Biochemist: The target is an HPt domain-containing protein from Bacteroidota: MTKSFMEEEIMFNTALLEELGDNHSLLIIMNFFLTSTPKDLKELQEFVAQKNYHEIYKKAHKLKGAVAMLKAHKMVEVLLLLESAAEIDQNMTMVESLVGIFNKMYQVLERQMLEAMAVLKSDLEQNAQKN

The starting design is a 76-residue minibinder: SDDEFERELEKLREDFERQYSRVIKEIKDILEELKKNPDDEEAIKKLEEELDEAFDDMGRVWDKFDDKLREIRRRQ

The predicted pose of the binder on its target:
């Protein structure tokens, strides 16, 4: 099956904008997410290397809240499975697989968010010139 | 029954949406404060810590949703 036939899923959309009410607020949240999440992912990898199931669970839980805020439902599902794999199953093979899947999904989300941010910044710049 | 299952899922969705909206309101309040203090590094750092806590709160909202969903599915 070719990559184009299994096209890359949309991980991010601007649905959160309707809740926040303006582009500036959405940009602040997106920037905060993109600056804080790489640190959380790095710590998750360290806890996996340590085989520290409790800390893996706690980090997955934190990441779940962040991606849920962005309405990235597919990523929430992966983190729910990761939480169970760490806390209930205590299965490192499953944990490593789910962390790998999540990292790949994050790469897609990051790219989509950067593209959306560029559009939002352009819109704000155009509106400021009209004032 | 299917009707009872659907009613339980509807109630779960409504509770989740209510809790999600509560967290979003917290976020909006934090963002309004950030907009007032765009150059104050200490204020920005404090408000970013509050954003981080709001993200954790969303995680707890999902814990409640997930626990209830598992309970409903076990009875089905």
């Amino acid at each position: 099956m070719t990559k184009s036939f299994m096209e890359e899923e949309i991980m991010f959309n601007t649905a959160l904008l309707e809740e926040l009410g303006d582009n500036h607020s959405l940009l602040i949240i997106m920037n905060f997410f993109l600056t804080s999440t790489p640190k959380d992912l790095k710590e998750l990898q360290e806890f996996v290397a340590q085989k520290n199931y409790h800390e893996i669970y706690k980090k997955a839980h934190k990441l779940k809240g962040a991606v849920a805020m962005l309405k990235a439902h597919k990523m929430v599902e992966v983190l729910l499975l990761l939480e169970s794999a760490a806390e209930i199953d205590q299965n490192m093979t499953m944990v490593e697989s789910l962390v790998g899947i999540f990292n790949k999904m994050y790469q897609v989300l990051e790219r989509q968010m950067l593209e959306a941010m560029a559009v939002l910044k352009s819109d704000l710049e155009q509106n400021a010139q009209k004032n | 029954s299917d009707d009872e299952f659907e009613r339980e899922l509807e109630k779960l969705r409504e509770d989740f949406e209510r809790q999600y909206s509560r967290v979003i309101k917290e976020i909006k309040d934090i963002l309004e404060e950030l907009k007032k203090n765009p150059d104050d590094e200490e204020a920005i750092k404090k408000l970013e810590e509050e954003l981080d806590e709001a993200f954790d709160d969303m995680g707890r909202v999902w814990d409640k949703f997930d626990d209830k969903l598992r309970e409903i599915r076990r009875r089905q």

Where do they meet?

Structural biologist: The binder lays two helices across a mostly helical site. The target's Ile29, Phe32, Ala66 and Met69 offer a nonpolar surface, with Glu19, Asp22, Lys62 and Lys64 nearby. Nothing here is measured: every structure and outcome comes from prediction.

Biochemist: Take M58Q. Met58 rests on the target's Gly65, Ala68 and Met69. Is predicted binding lower or higher?

Structural biologist: Neither; essentially the same. Glutamine keeps Gly65 and Met69 but loses Ala68. Its similar length may let it substitute.

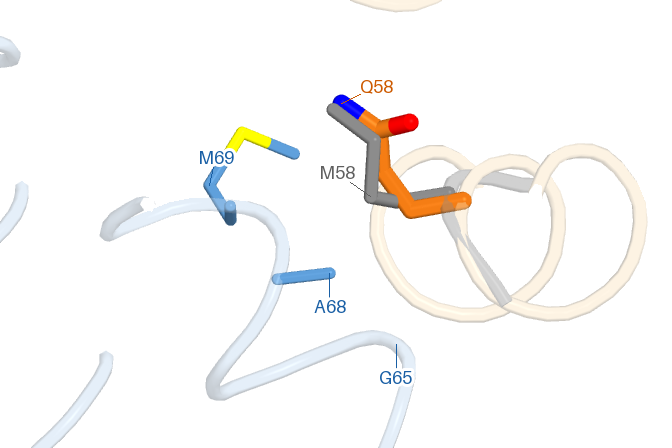
M58Q near target Gly65, Ala68 and Met69, with the old side chain gray, the new orange and target residues blue. These views use one predicted model apiece and draw its polar contacts as dashes; the description keeps to bonds found in a majority of the models.

Biochemist: In L31A/E48N, Leu31 touches target Ser25, Ile28 and Ile29, and Glu48 touches Phe32. What is expected relative to the running best?

Structural biologist: Likely comparable binding. Ala31 reaches only Ser25, while Asn48 stays on Phe32. New binder contacts with target Leu16 and Met69 may compensate.

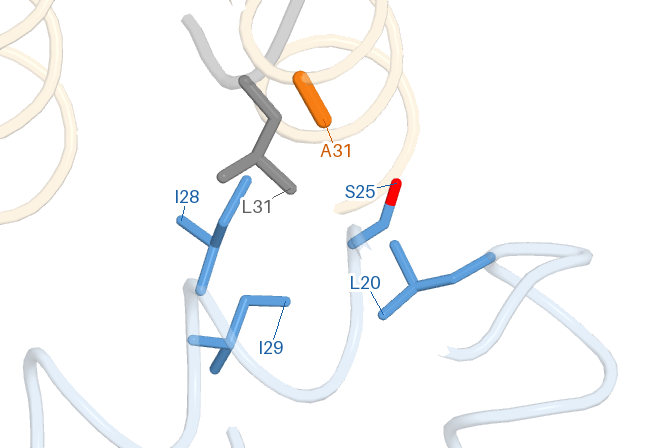
L31A with target Leu20, Ser25, Ile28 and Ile29.

Biochemist: I'm tempted to drop D66F, where Asp66 lies against target Leu80. Would I miss a better binder?

Structural biologist: No, predicted binding declines. The mutant has no reliably placed complex, so contacts cannot explain why.

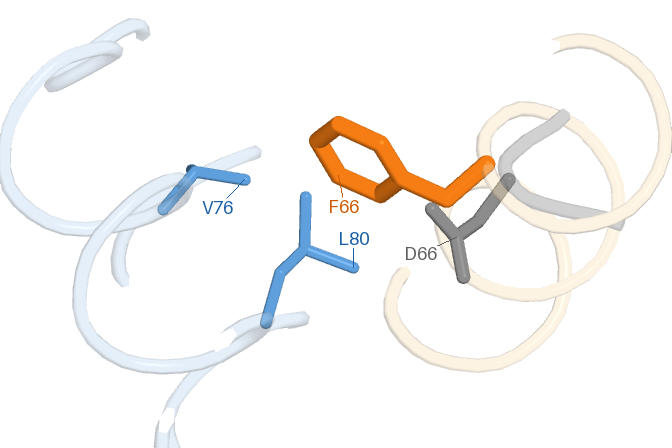
D66F overlaid on the earlier pose, with target Val76 and Leu80.

Biochemist: How does Y20F/K35R rank against the running best? Tyr20 hydrogen-bonds to the target's Met69 backbone and touches Lys71. Lys35 pairs with Asp22, touches His24 and hydrogen-bonds to Ser25.

Structural biologist: Below it in predicted binding, with no trustworthy pose. Phenylalanine lacks tyrosine's hydrogen-bonding hydroxyl, but either mutation could be responsible.

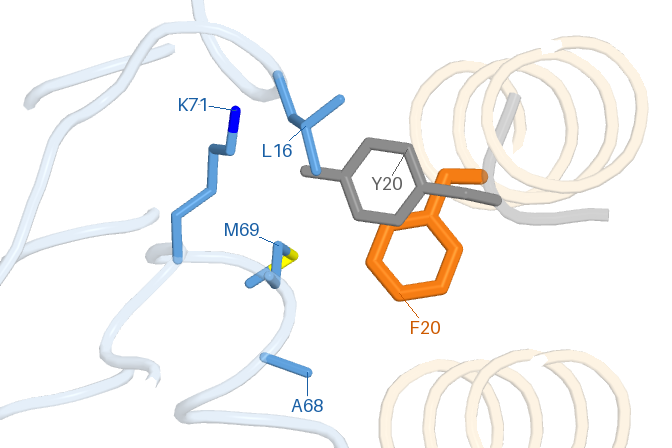
Y20F with target Leu16, Ala68, Met69 and Lys71.

Biochemist: Gly59 only grazes target His61, Lys64 and Gly65. What is the expected outcome of G59Y?

Structural biologist: Probably unchanged binding. Tyrosine leans on Lys64, while the binder's first helix trades some contacts for others, perhaps evening things out.

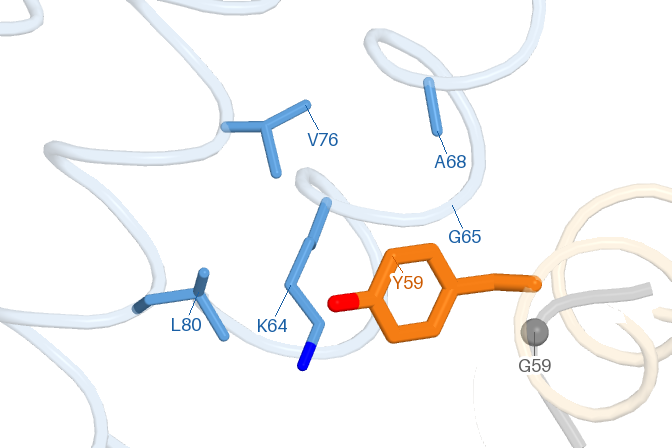
G59Y, with the old binder overlaid on the new pose, near target Lys64, Gly65 and Ala68.

Biochemist: Tell me whether D56N affects binding. Asp56 just brushes target His61 and Lys62.

Structural biologist: It doesn't appear to in the prediction. Asparagine is equally distant, so the charge probably matters little.

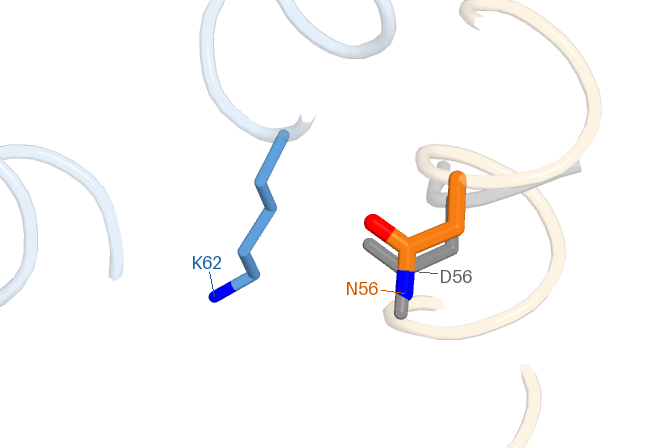
D56N with target Lys62.

Biochemist: Asp52 forms a salt bridge with target Lys62. Is predicted binding lower or higher after D52Y?

Structural biologist: Essentially the same. The ring lies against target Phe32 and Lys62, plausibly replacing the charge pair with packing.

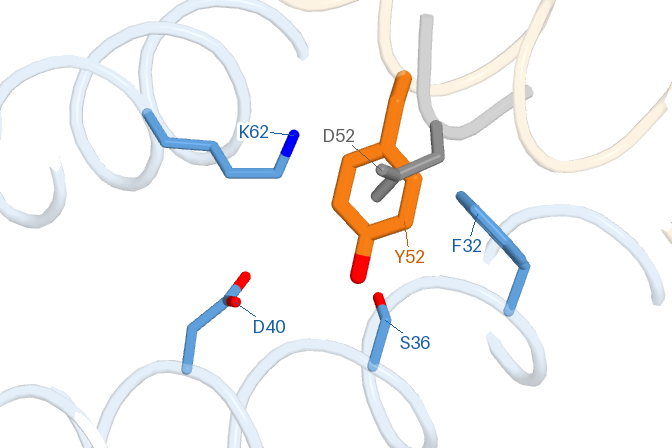
D52Y with target Phe32, Ser36, Asp40 and Lys62.

Biochemist: Y20V/D52S changes that bridging aspartate and the tyrosine on target Met69 and Lys71. What is expected against the running best?

Structural biologist: Likely comparable binding. Val20 touches target Leu16 instead, and Ser52 hydrogen-bonds to Lys62. Neither original interaction seems indispensable.

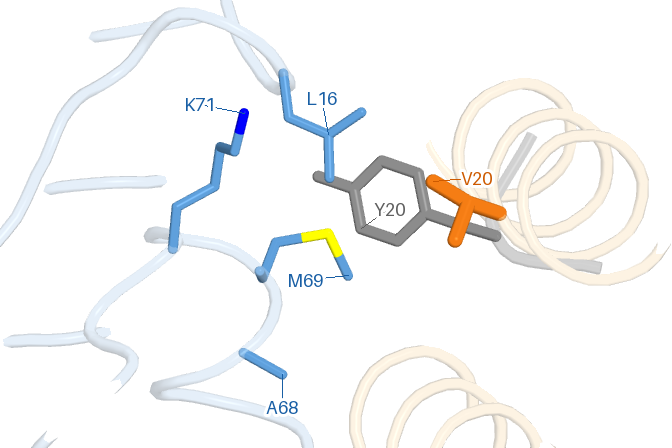
Y20V with target Leu16, Ala68, Met69 and Lys71.

Biochemist: Y20A replaces the same tyrosine, still on target Met69 and Lys71. Would skipping it mean missing a better binder?

Structural biologist: Yes, it is predicted to bind better, and becomes the running best. Ala20 touches target Leu16. The binder's Ser21 gains a hydrogen bond to Glu19, and its Ile24 gains Leu16 and Leu20, although Lys28 and Lys35 lose contacts. A small side chain may let this stretch of helix settle closer.

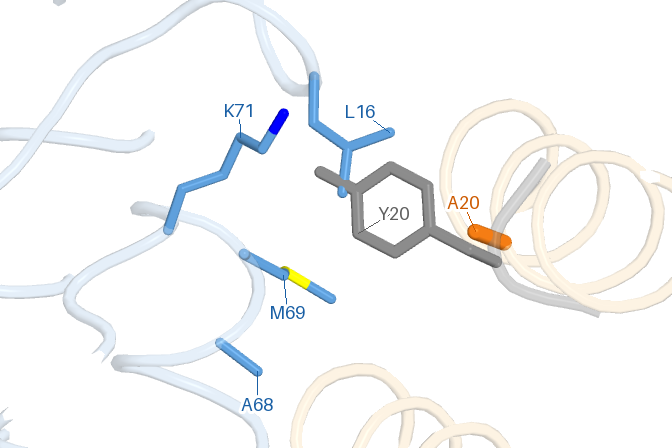
Y20A with target Leu16, Ala68, Met69 and Lys71.

Biochemist: How does L34F/D63Q rank against the running best? Leu34 has no consistent partner. Asp63 hydrogen-bonds to target His61 and pairs with Lys64, but sits near Glu83.

Structural biologist: Level in predicted binding. Phe34 finds no steady partner either, and Gln63 hydrogen-bonds to Lys64. Relieving repulsion from Glu83 may offset the lost salt bridge.

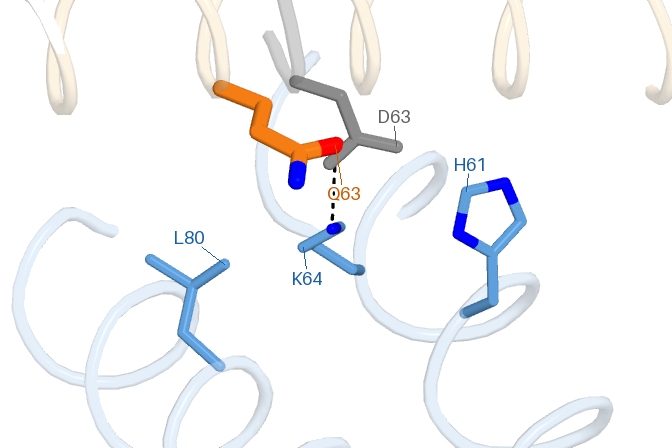
D63Q with target His61, Lys64 and Leu80.

Biochemist: Lys35 now only skims target Ser25. What is the expected outcome of K35R?

Structural biologist: Probably unchanged binding. Arginine pairs with target Asp22 and hydrogen-bonds to Ser25, but such bonds may gain little when water competes.

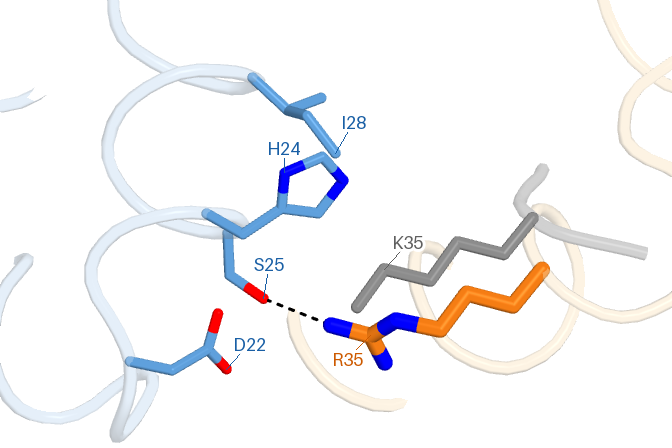
K35R with target Asp22, His24, Ser25 and Ile28.

Biochemist: Does E48Y/D52F affect binding? Glu48 touches target Phe32, and Asp52 lies against Lys62 in a salt bridge.

Structural biologist: It seems to: predicted binding weakens. Both rings touch Phe32, and Phe52 also meets target Ser36 and Lys62, without the charge pair. Tyrosine at 52 is tolerated in the starting design, so two neighboring rings may be too much, though neither is isolated here.

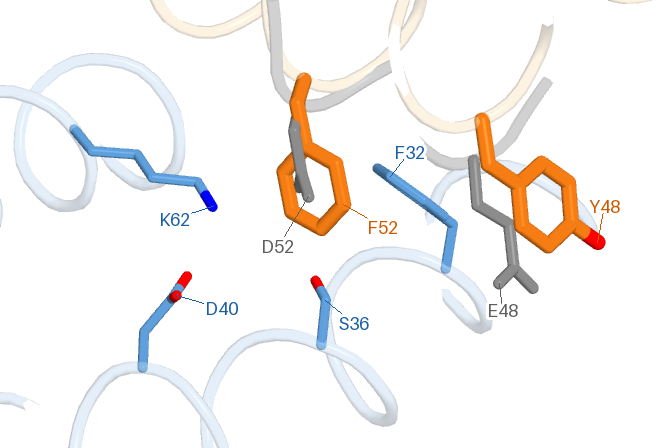
E48Y/D52F with target Phe32, Ser36, Asp40 and Lys62.

Biochemist: Ile27 contacts target Leu20, Ile29 and Met69, and Asp56 hydrogen-bonds to His61. Is predicted binding lower or higher after I27M/D56V?

Structural biologist: Much higher, so both join Y20A in the running best. Met27 keeps Ile29 and Met69, while the binder's Lys28 regains Leu20. Val56 rests against target Lys62 and hydrogen-bonds to His61 through the backbone. Flexible methionine may fit better, and valine may suit lysine's hydrocarbon stem, but the credit cannot be divided.

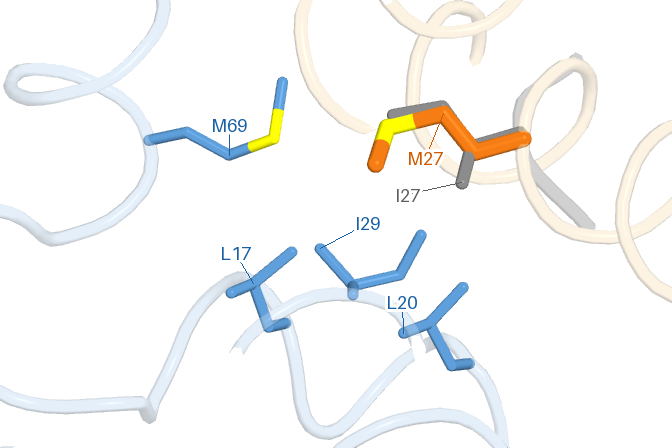
I27M with target Leu17, Leu20, Ile29 and Met69.

Biochemist: Trp62 covers target Ala68, Val76 and Leu80. What is expected of W62Q relative to the running best?

Structural biologist: Likely improved binding, and it is carried forward. Glutamine keeps Ala68 and Val76 and swaps Leu80 for Lys64. The binder's Asp66 gains a salt bridge to Lys64, Gly59 a backbone hydrogen bond to His61, and Met58 a contact with Ala68. A slimmer side chain perhaps lets the second helix seat better.

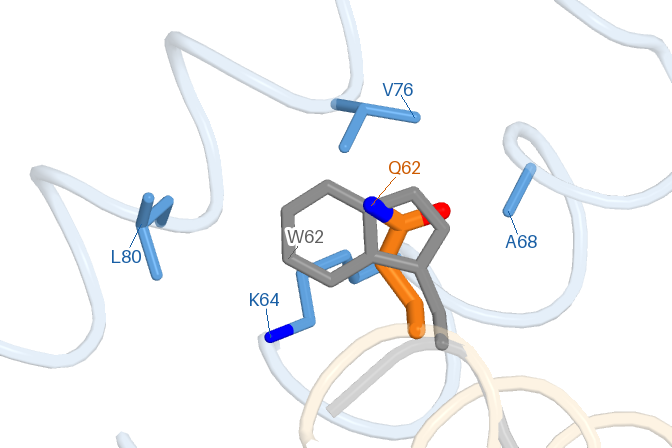
W62Q with target Lys64, Ala68, Val76 and Leu80.

Biochemist: Ala20 touches target Leu16. If I drop A20F, do I miss a better binder?

Structural biologist: No, predicted binding falls sharply. The ring reaches Leu16 and target Ala68, but the binder's Met58 loses Ala68 and its Asp66 loses the bridge to Lys64. Bulk probably disturbs the seating, a cost the original tyrosine may partly repay with its hydrogen bond.

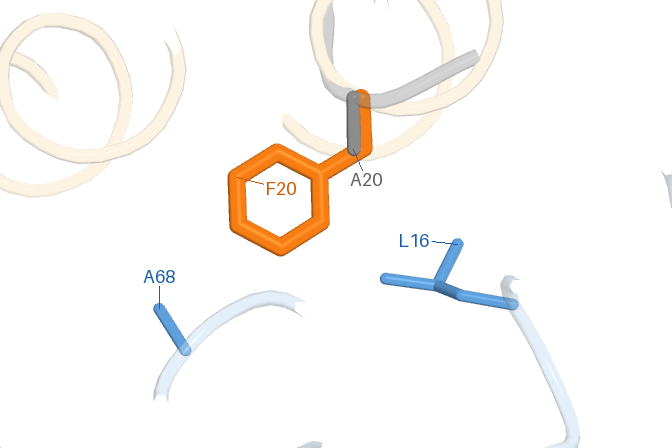
A20F with target Leu16 and Ala68.

Biochemist: How does K28V/K35R rank against the running best? Lys28 lies on target Leu20, and Lys35 pairs with Asp22.

Structural biologist: Below it in predicted binding. Arg35 keeps the bridge, but Val28 hardly reaches Leu20, and the binder's Ile24 loses Glu19. K35R alone is neutral in an earlier design, so the shorter valine is the likelier cause.

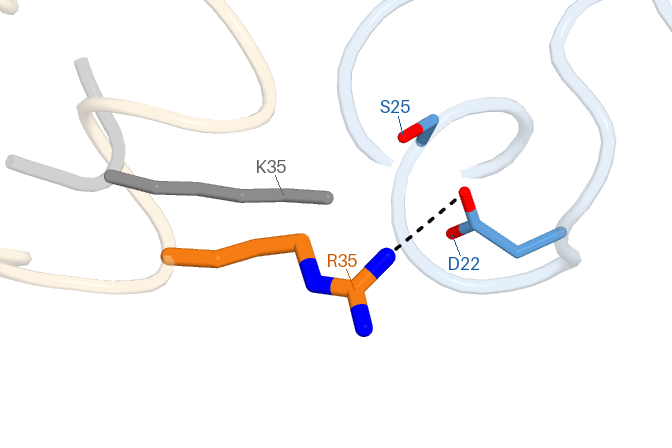
K35R with target Asp22 and Ser25.

Biochemist: Which design is best overall?

Structural biologist: Y20A/I27M/D56V/W62Q, with a confidently modelled interface and far better predicted binding than the start: SDDEFERELEKLREDFERQASRVIKEMKDILEELKKNPDDEEAIKKLEEELDEAFVDMGRVQDKFDDKLREIRRRQ

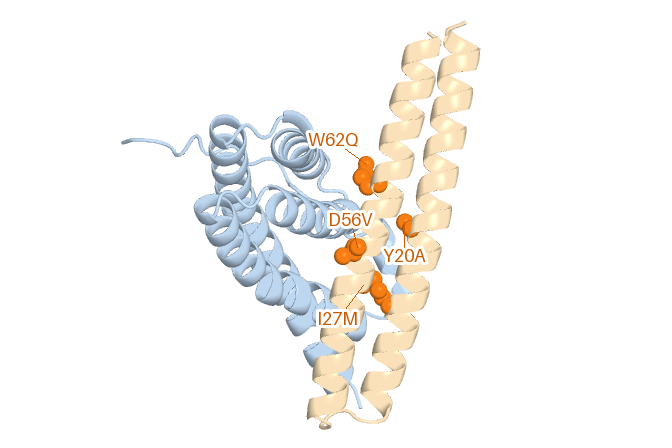
The final complex, with the target pale blue, the binder pale orange and the mutated side chains as orange spheres.

Biochemist: What does this target want from a binder?

Structural biologist: The predictions favor a nonpolar core, with binder Ile24, Met27, Leu31, Leu51, Phe55 and Met58 covering the target from Leu16 and Leu20 across Ile29 and Phe32 to Met69. Ile24, Leu51 and Phe55 are never varied, so their importance is inferred from contacts. The gains come with alanine at binder position 20, glutamine at 62, and methionine at 27 paired with valine at 56. A long side chain seems useful at 28. Around the rim, binder aspartates 52, 63 and 66 meet target Lys62 and Lys64, and Lys35 meets Asp22, though 35, 52 and 63 accept substitutes. The predictions argue against phenylalanine at 20 or 66, and against rings at 48 and 52 together.